# Fitting a minibinder to the helices of a CopG domain protein

The surface this binder covers lies along two helices of the target, a ribbon-helix-helix protein CopG domain-containing protein. Leucines and isoleucines run along it, bordered by charged side chains. The binder has 65 residues and forms two helices joined by a loop.

Target sequence: MAKQNKPRGKRDKCVKMYVTAEELSVLLESSGRAGLSLSTFARRVCLAMQVKSREDQQARRELLKINADLGRLGGLLKQALASGVDRHLIHTHLREIDRTRDLLKTRVKGMA

Starting binder sequence: MEDVLEILAKLAELIRKLRRSIRKAGIENFDPIDDPLDELGDDLEKAQRAARRRRRRRRREEEEE

In silico complex, binder last:
């Protein structure tokens, strides 16, 4: 097993993974089609792949939950107001909340 | 980029204004909304703290380069 890349460091660390027989077959076929050793193929693919960090995925889930909560709150308030007297300030705040939700949804899309 | 923190701060402000307006209006069906409002307030605060931590981490990484 040769480890070489003198300008930036030696490849002298090993990573092991366990795969099913079907996964191994797919990996061998894919690396073979690329003309690469399995080790080089796996390293290139894993380093090129952007896997979102656990923190980024948690941030996305938290923001999506806030958006869902705001939608549910808006529905509950609209239902309550429809059964009673129209309250202009409450409707104004709901409209501002909806505009802010649109900004949030756009920002969350940028995280994907 | 501070737009996430600005958006969350605006939402928190709007929720406070909304809660005040609901209470002043004397809406009889407010009880079903109290728990969702409390949960939302907690989730907003948690998200704000997390966003501040991520911003500080990114700033340190940029300064180390």
């Amino acid at each position: 097993m040769a480890k070489q890349n003198k300008p930036r460091g030696k490849r002298d660390k090993c990573v092991k993974m366990y795969v099913t027989a079907e996964e191994l077959s797919v990996l061998l076929e894919s690396s073979g089609r690329a003309g690469l050793s399995l080790s080089t193929f796996a390293r290139r693919v894993c380093l090129a792949m952007q896997v979102k960090s656990r923190e980024d995925q948690q941030a996305r889930r938290e923001l999506l939950k806030i958006n869902a909560d705001l939608g549910r709150l808006g529905g509950l308030l609209k239902q309550a107001l429809a059964s009673g007297v129209d309250r202009h300030l409450i409707h104004t705040h709901l409209r501002e909340i909806d505009r802010t939700r649109d900004l949030l949804k756009t920002r969350v899309k940028g995280m994907a | 980029m501070e737009d996430v923190l600005e958006i969350l701060a605006k939402l928190a402000e709007l929720i406070r204004k909304l809660r005040r307006s609901i209470r002043k209006a004397g809406i009889e069906n407010f009880d079903p909304i109290d728990d969702p409002l409390d949960e939302l307030g907690d989730d907003l605060e948690k998200a704000q703290r997390a966003a501040r931590r991520r911003r500080r981490r990114r700033r340190r990484e940029e300064e180390e380069e």

All structures here are modeled, and every effect on binding is a computed estimate that no experiment has checked. Each round makes one or two replacements in the running best, which at first is the starting binder.

## The nonpolar faces of the helices

Round 1. What happens when the binder takes L to Y at position 18 and L to M at position 40?

Prediction: The variant is predicted to bind far more weakly, and the starting binder stays. Originally, L18 in the binder's first helix rests against target L77, I90 and H93, while L40 in the second meets target L70. The variant cannot be placed reliably, so its contacts are unknown. Tyrosine may be too bulky for this site, but its effect cannot be separated from that of methionine.

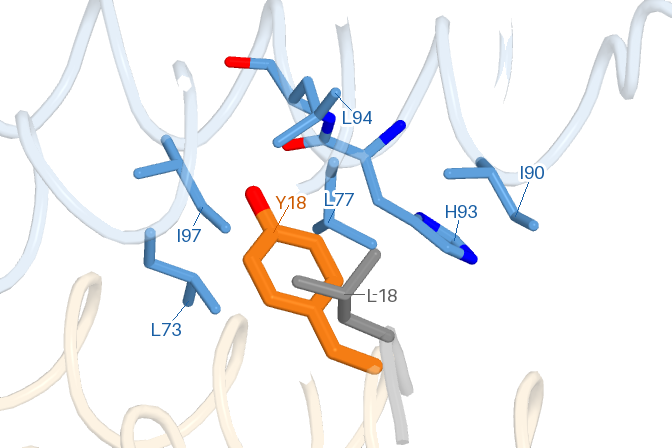
L to Y at position 18, laid onto the earlier pose, with the old side chain gray, the new one orange and target residues including L77, I90 and H93 blue. Each close-up shows one of several predicted models, with close polar atoms joined by dashes; the text follows the consensus of the predictions, so the two can differ.

Round 2. How does the binder respond to I to D at position 7 and L to Q at position 8?

Prediction: Predicted affinity falls sharply, and neither replacement is kept. In the first helix, binder I7 lies against target L103 and L104, and binder L8 against target L63. No dependable bound arrangement emerges for the variant. Covering leucines with charged or polar groups probably costs those groups their water without supplying new partners.

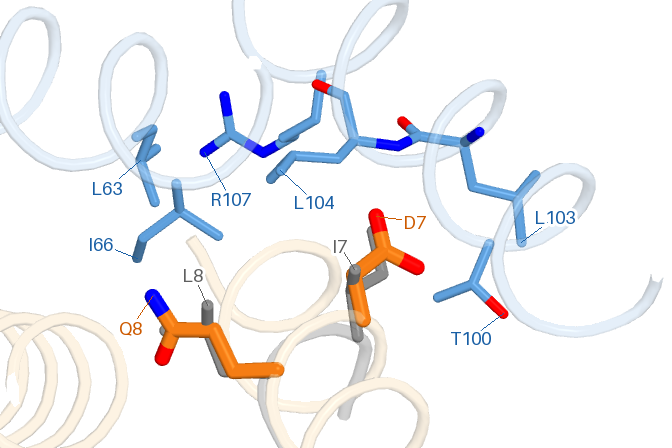
I to D at position 7 and L to Q at position 8, laid onto the earlier pose near target L63, L103 and L104.

## Around the binder's loop

Round 3. What follows from P to L at position 36, in the second helix?

Prediction: This design is predicted to bind better and becomes the running best. The proline only grazes target L76, whereas leucine reaches target D69, R72 and L73. Binder L18 and L40 also gain contact with target L73. The larger side chain plausibly fills space, and removing proline may steady the helix.

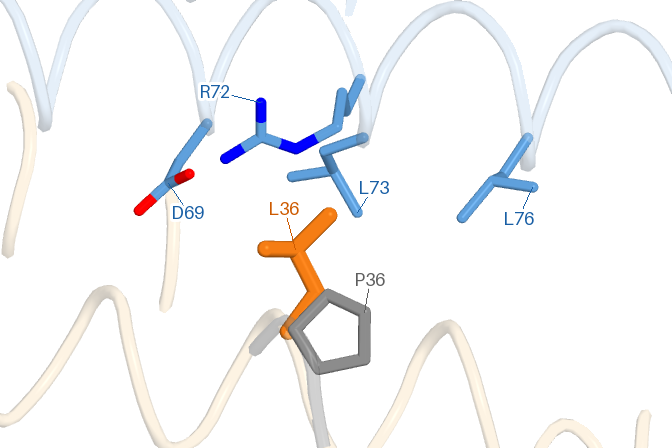
P to L at position 36, with target D69, R72, L73 and L76.

Round 4. In the loop itself, what does I to P at position 27 do?

Prediction: It is expected to help, and it is carried forward. The isoleucine touches target V85 and R87, while proline has no lasting partner. Binder F30 picks up target V85 and binder A47 meets target E62, but the first helix loses some contact with target T100 and H93. These exchanges do not clearly explain the gain; proline may favor a useful loop shape.

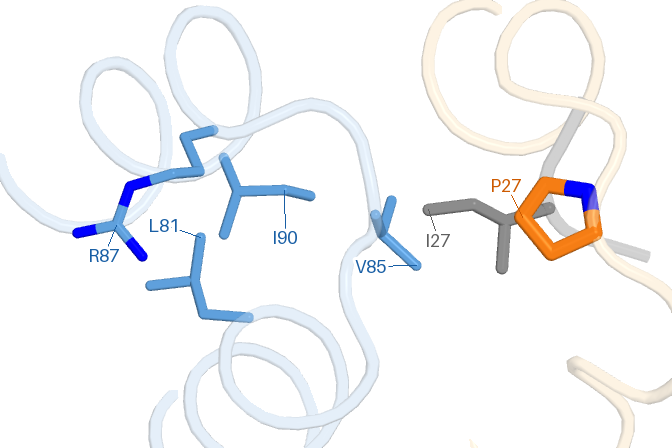
I to P at position 27, with target L81, V85, R87 and I90.

Round 5. What is the effect of P to E at position 32, early in the second helix?

Prediction: Predicted affinity rises, so E32 joins the running best. Glutamate settles against target L76, which the proline only brushes. Nearby, binder P27 reaches target A80, and binder N29 hydrogen bonds to target Q79 and the backbone of L76, although the recent contacts of binder F30 and A47 disappear. The benefit may come from a reseated loop.

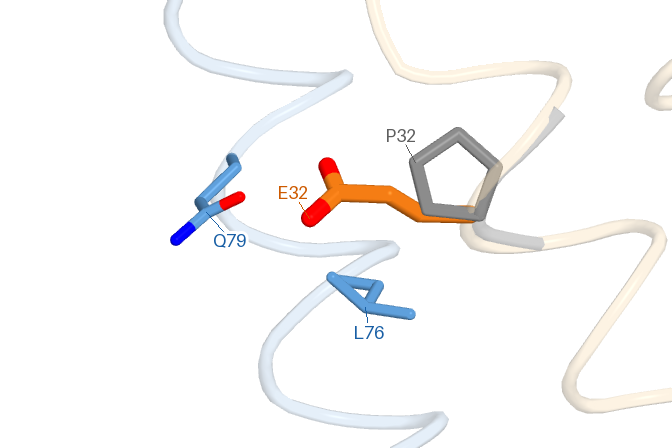
P to E at position 32, with target L76 and Q79.

Round 6. How does the design fare with L to I at position 18 and E to N at position 65?

Prediction: It is predicted to bind more tightly, and both replacements stay. Binder residue 18 keeps target L77 and H93 and trades L73 for I97, while binder S21 stops leaning on target H93. Residue 65, at the binder's tail, has no stable contact in either form. A better fit at position 18 is plausible, but neither replacement is tested alone.

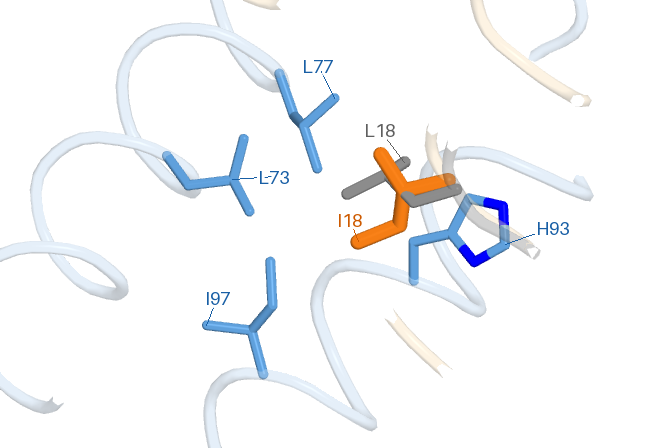
L to I at position 18, with target L73, L77, H93 and I97.

Round 7. What comes of E to Q at position 32?

Prediction: Predicted affinity is about the same, and E32 remains. Glutamine lies against target L76 just as glutamate does. Since the two are similar in shape, the earlier gain at this position probably owes more to side-chain contact or the removal of proline than to negative charge.

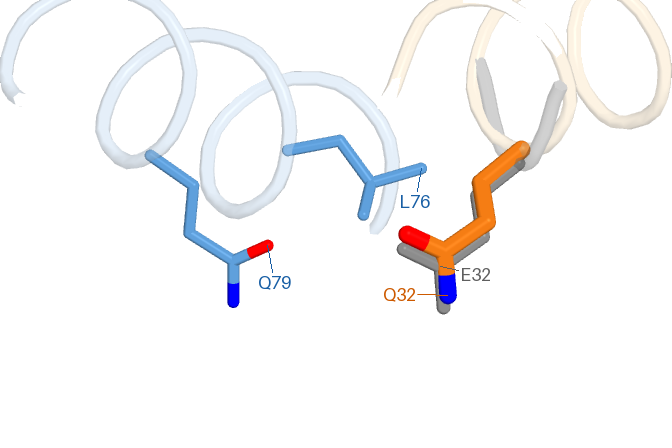
E to Q at position 32, with target L76 and Q79.

## Along the target's charged edge

Round 8. Near the far end of the second helix, what does R to L at position 57 do?

Prediction: Binding is expected to change little, so the running best keeps arginine. Leucine still touches target E55 but cannot form arginine's salt bridge with it, and binder A50 loses target Q58. The bridge seems to contribute little, as is common for ion pairs exposed to water.

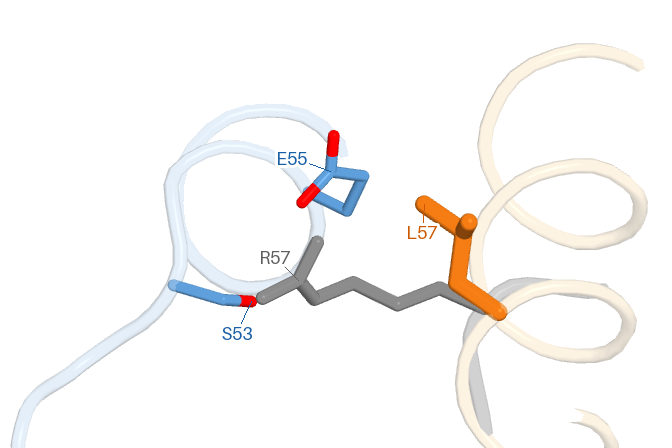
R to L at position 57, with target S53 and E55.

Round 9. What results from L to V at position 36 together with K to E at position 46?

Prediction: The pair is predicted to bind about as well as the running best and is not adopted. Valine holds on to target L73 and L76 but no longer reaches R72. Binder K46 sits near the like charge of target K65; glutamate turns that into a salt bridge, yet lies close to the negative target E62. Gains and losses may cancel, or each may be small.

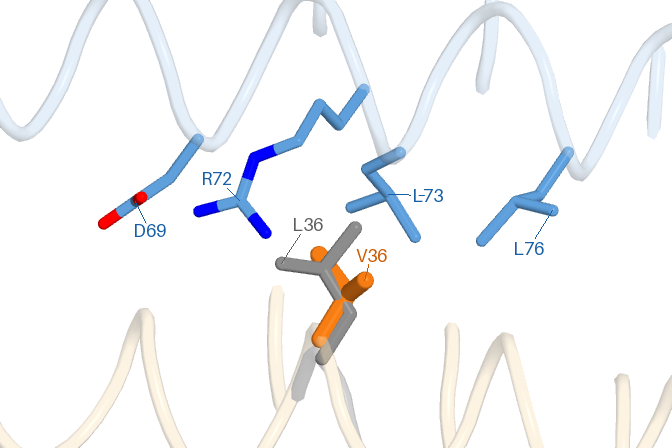
L to V at position 36, with target D69, R72, L73 and L76.

Round 10. Suppose the binder takes L to K at position 8 and D to I at position 43. How does it compare?

Prediction: Predicted affinity is far lower, and both are discarded. Binder residue 8 leaves target L63 for a salt bridge with target E62. Isoleucine at 43 touches target K65 and I66, escaping aspartate's repulsion from D69 but giving up its salt bridge to K65. Binder A50 and R54 lose contacts too. Together with round 2, this suggests that position 8 needs a nonpolar side chain, though neither round isolates it.

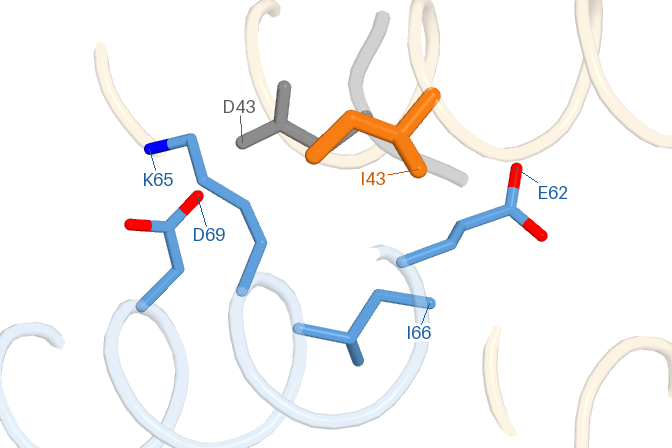
D to I at position 43, with target E62, K65, I66 and D69.

Round 11. What does K to E at position 46 do alone?

Prediction: It leaves predicted affinity essentially level, and K46 stays. The binder exchanges one like-charged neighbor, target K65, for another, target E62, while binder A47 gains target I66. With opposite target charges so close together, neither sign appears to have an advantage. Comparison with round 9 also suggests that valine is tolerated at position 36.

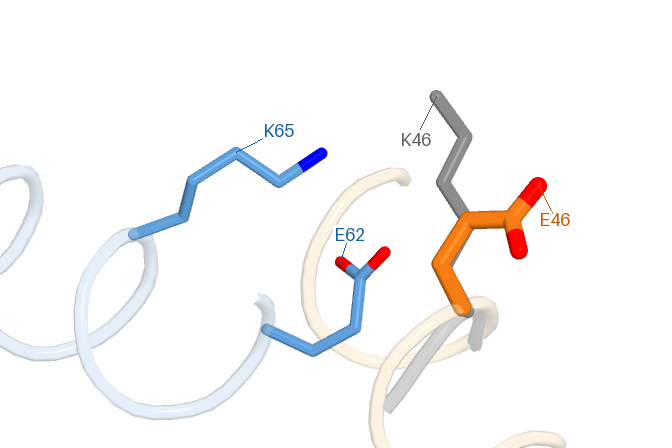
K to E at position 46, with target E62 and K65.

Round 12. How do L to V at position 37 and A to Q at position 50 affect the design?

Prediction: Together they are expected to hurt, and the running best is unchanged. Valine retains leucine's contact with target L73. The small alanine nestles against target Q58 and A59, whereas glutamine only skims E62. Farther away, binder I18, P27 and N29 lose contacts with target L77, A80 and L76, respectively. Either replacement could be shifting how the binder sits.

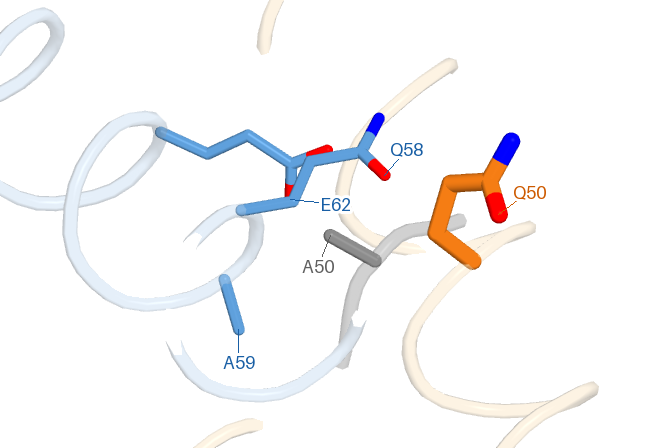
A to Q at position 50, with target Q58, A59 and E62.

Round 13. What happens with R to Y at position 57?

Prediction: No clear change in binding is predicted, and tyrosine is not retained. It lies against target S53 and E55, and binder R53 also reaches target E55, but the salt bridge from position 57 is gone. Arginine, leucine and tyrosine all fare alike here, which suggests a permissive site.

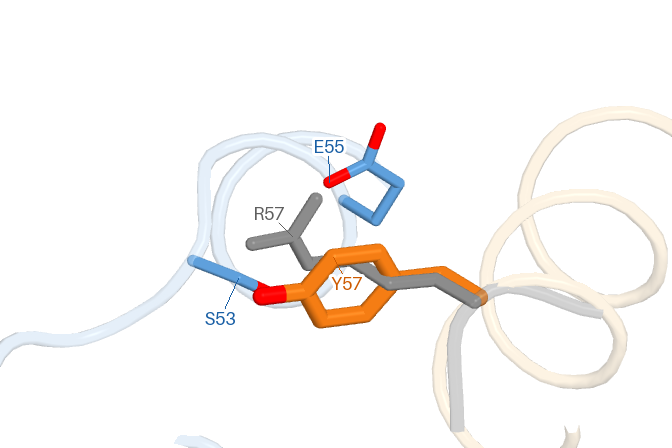
R to Y at position 57, with target S53 and E55.

## The two ends and the middle of the interface

Round 14. Late in the first helix, what is the effect of I to V at position 22?

Prediction: Predicted affinity holds roughly steady, and I22 stays. Isoleucine rests on target L77, which the shorter valine hardly reaches. Close contact from this position seems dispensable, at least while the side chain remains nonpolar.

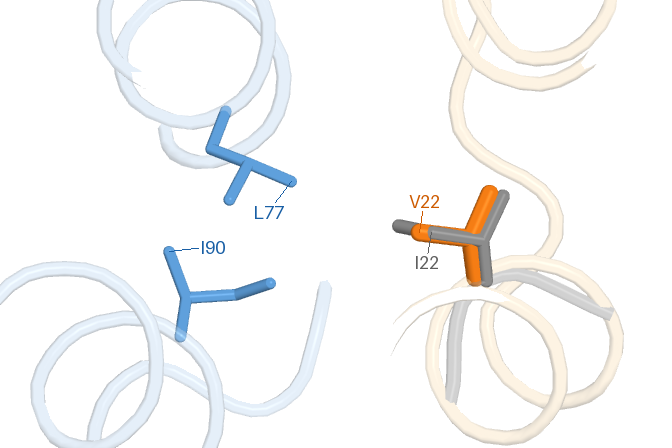
I to V at position 22, with target L77 and I90.

Round 15. What follows from A to E at position 25 and R to L at position 54, at opposite ends of the interface?

Prediction: Predicted affinity is higher, and both enter the running best. Glutamate keeps alanine's contact with target V85, adds D86 and L89, and hydrogen bonds to the D86 backbone despite their like charges. Leucine lies against target E55 and D56, giving up arginine's salt bridge to D56 and contact with M111. The backbone of binder E28 also gains a hydrogen bond to target S83, while binder N29 loses its bond to target Q79. A closer hold on the target's loop may explain the gain, but the credit belongs to the pair.

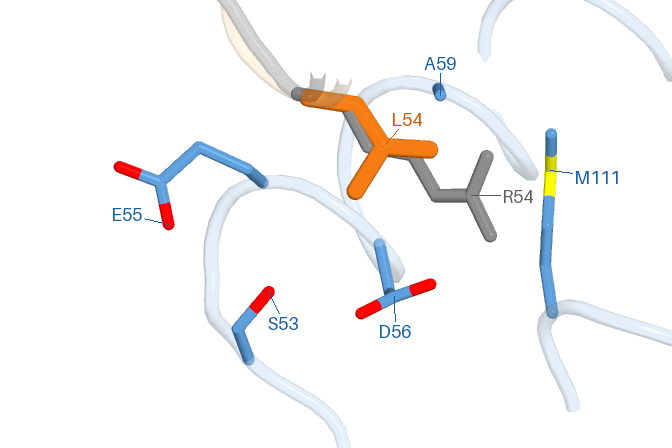
R to L at position 54, with target residues including E55, D56 and M111.

Round 16. How does the binder fare with I to K at position 22 and L to T at position 44?

Prediction: It is predicted to bind much worse, so neither is kept. Lysine loses isoleucine's now faint contact with target L77, and threonine, like leucine, just grazes target I66. These local differences hardly explain so large a fall. However, binder I18 loses target L77 and I97, and binder E25 loses its hydrogen bond to target D86. The polar replacements may disturb the binder's own packing.

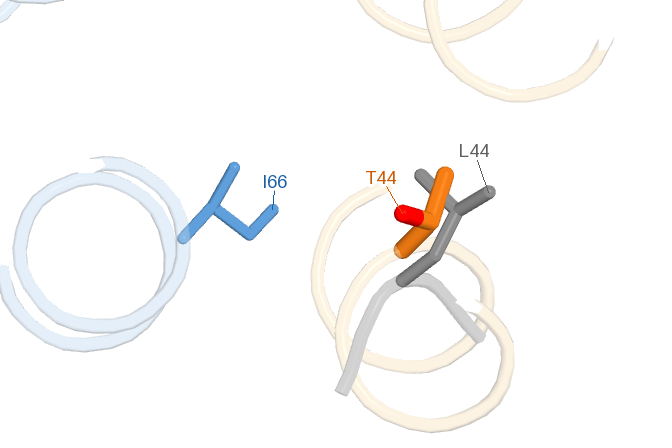
L to T at position 44, with target I66.

Round 17. What does E to V at position 39 do, partway along the second helix?

Prediction: The variant is expected to bind about equally well, and E39 remains. Glutamate forms a salt bridge with target R72 but sits near the negative target D69. Valine only brushes D69, so an attraction and a repulsion vanish together and may offset each other.

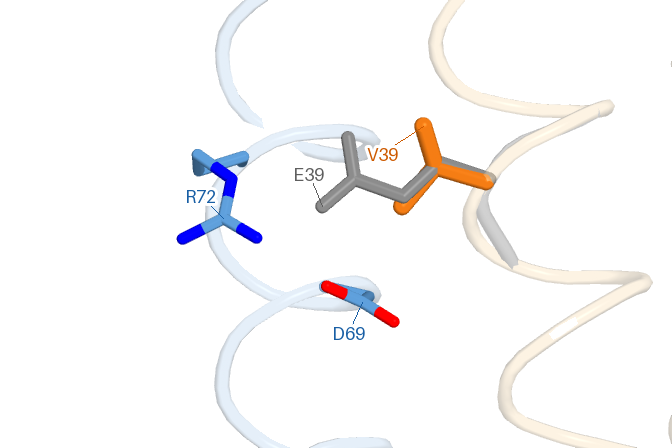
E to V at position 39, with target D69 and R72.

## The whole interface

The overall best is the design from round 15, predicted to bind far more tightly than the start. It carries I18, E25, P27, E32, L36, L54 and N65.

Final binder sequence: MEDVLEILAKLAELIRKIRRSIRKEGPENFDEIDDLLDELGDDLEKAQRAARRLRRRRRREEEEN

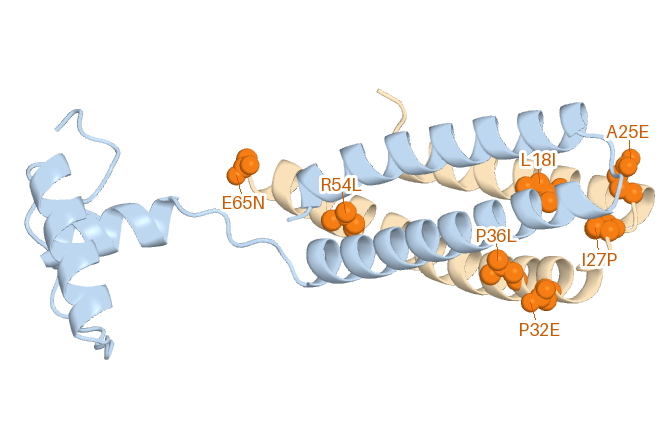
The final complex, with the target pale blue, the binder pale orange and the side chains that differ from the start as orange spheres.

The predictions favor a binder with aliphatic side chains along both helices: positions 7 and 8 against target L103, L104 and L63, isoleucine at 18 against target L77, H93 and I97, and positions 36 and 37 over target L73. Around the binder's loop, they favor proline at 27, but glutamate or glutamine at 32 and leucine, or probably valine, at 36. Glutamate at 25, reaching the target's loop, is favored in combination with leucine at 54.

Charge at binder positions 39, 46 and 57 appears to matter little. The replacements to avoid, with the caution that each was tried in a pair, are polar or charged residues at 7, 8, 22 and 44, tyrosine at 18 with methionine at 40, and valine at 37 with glutamine at 50.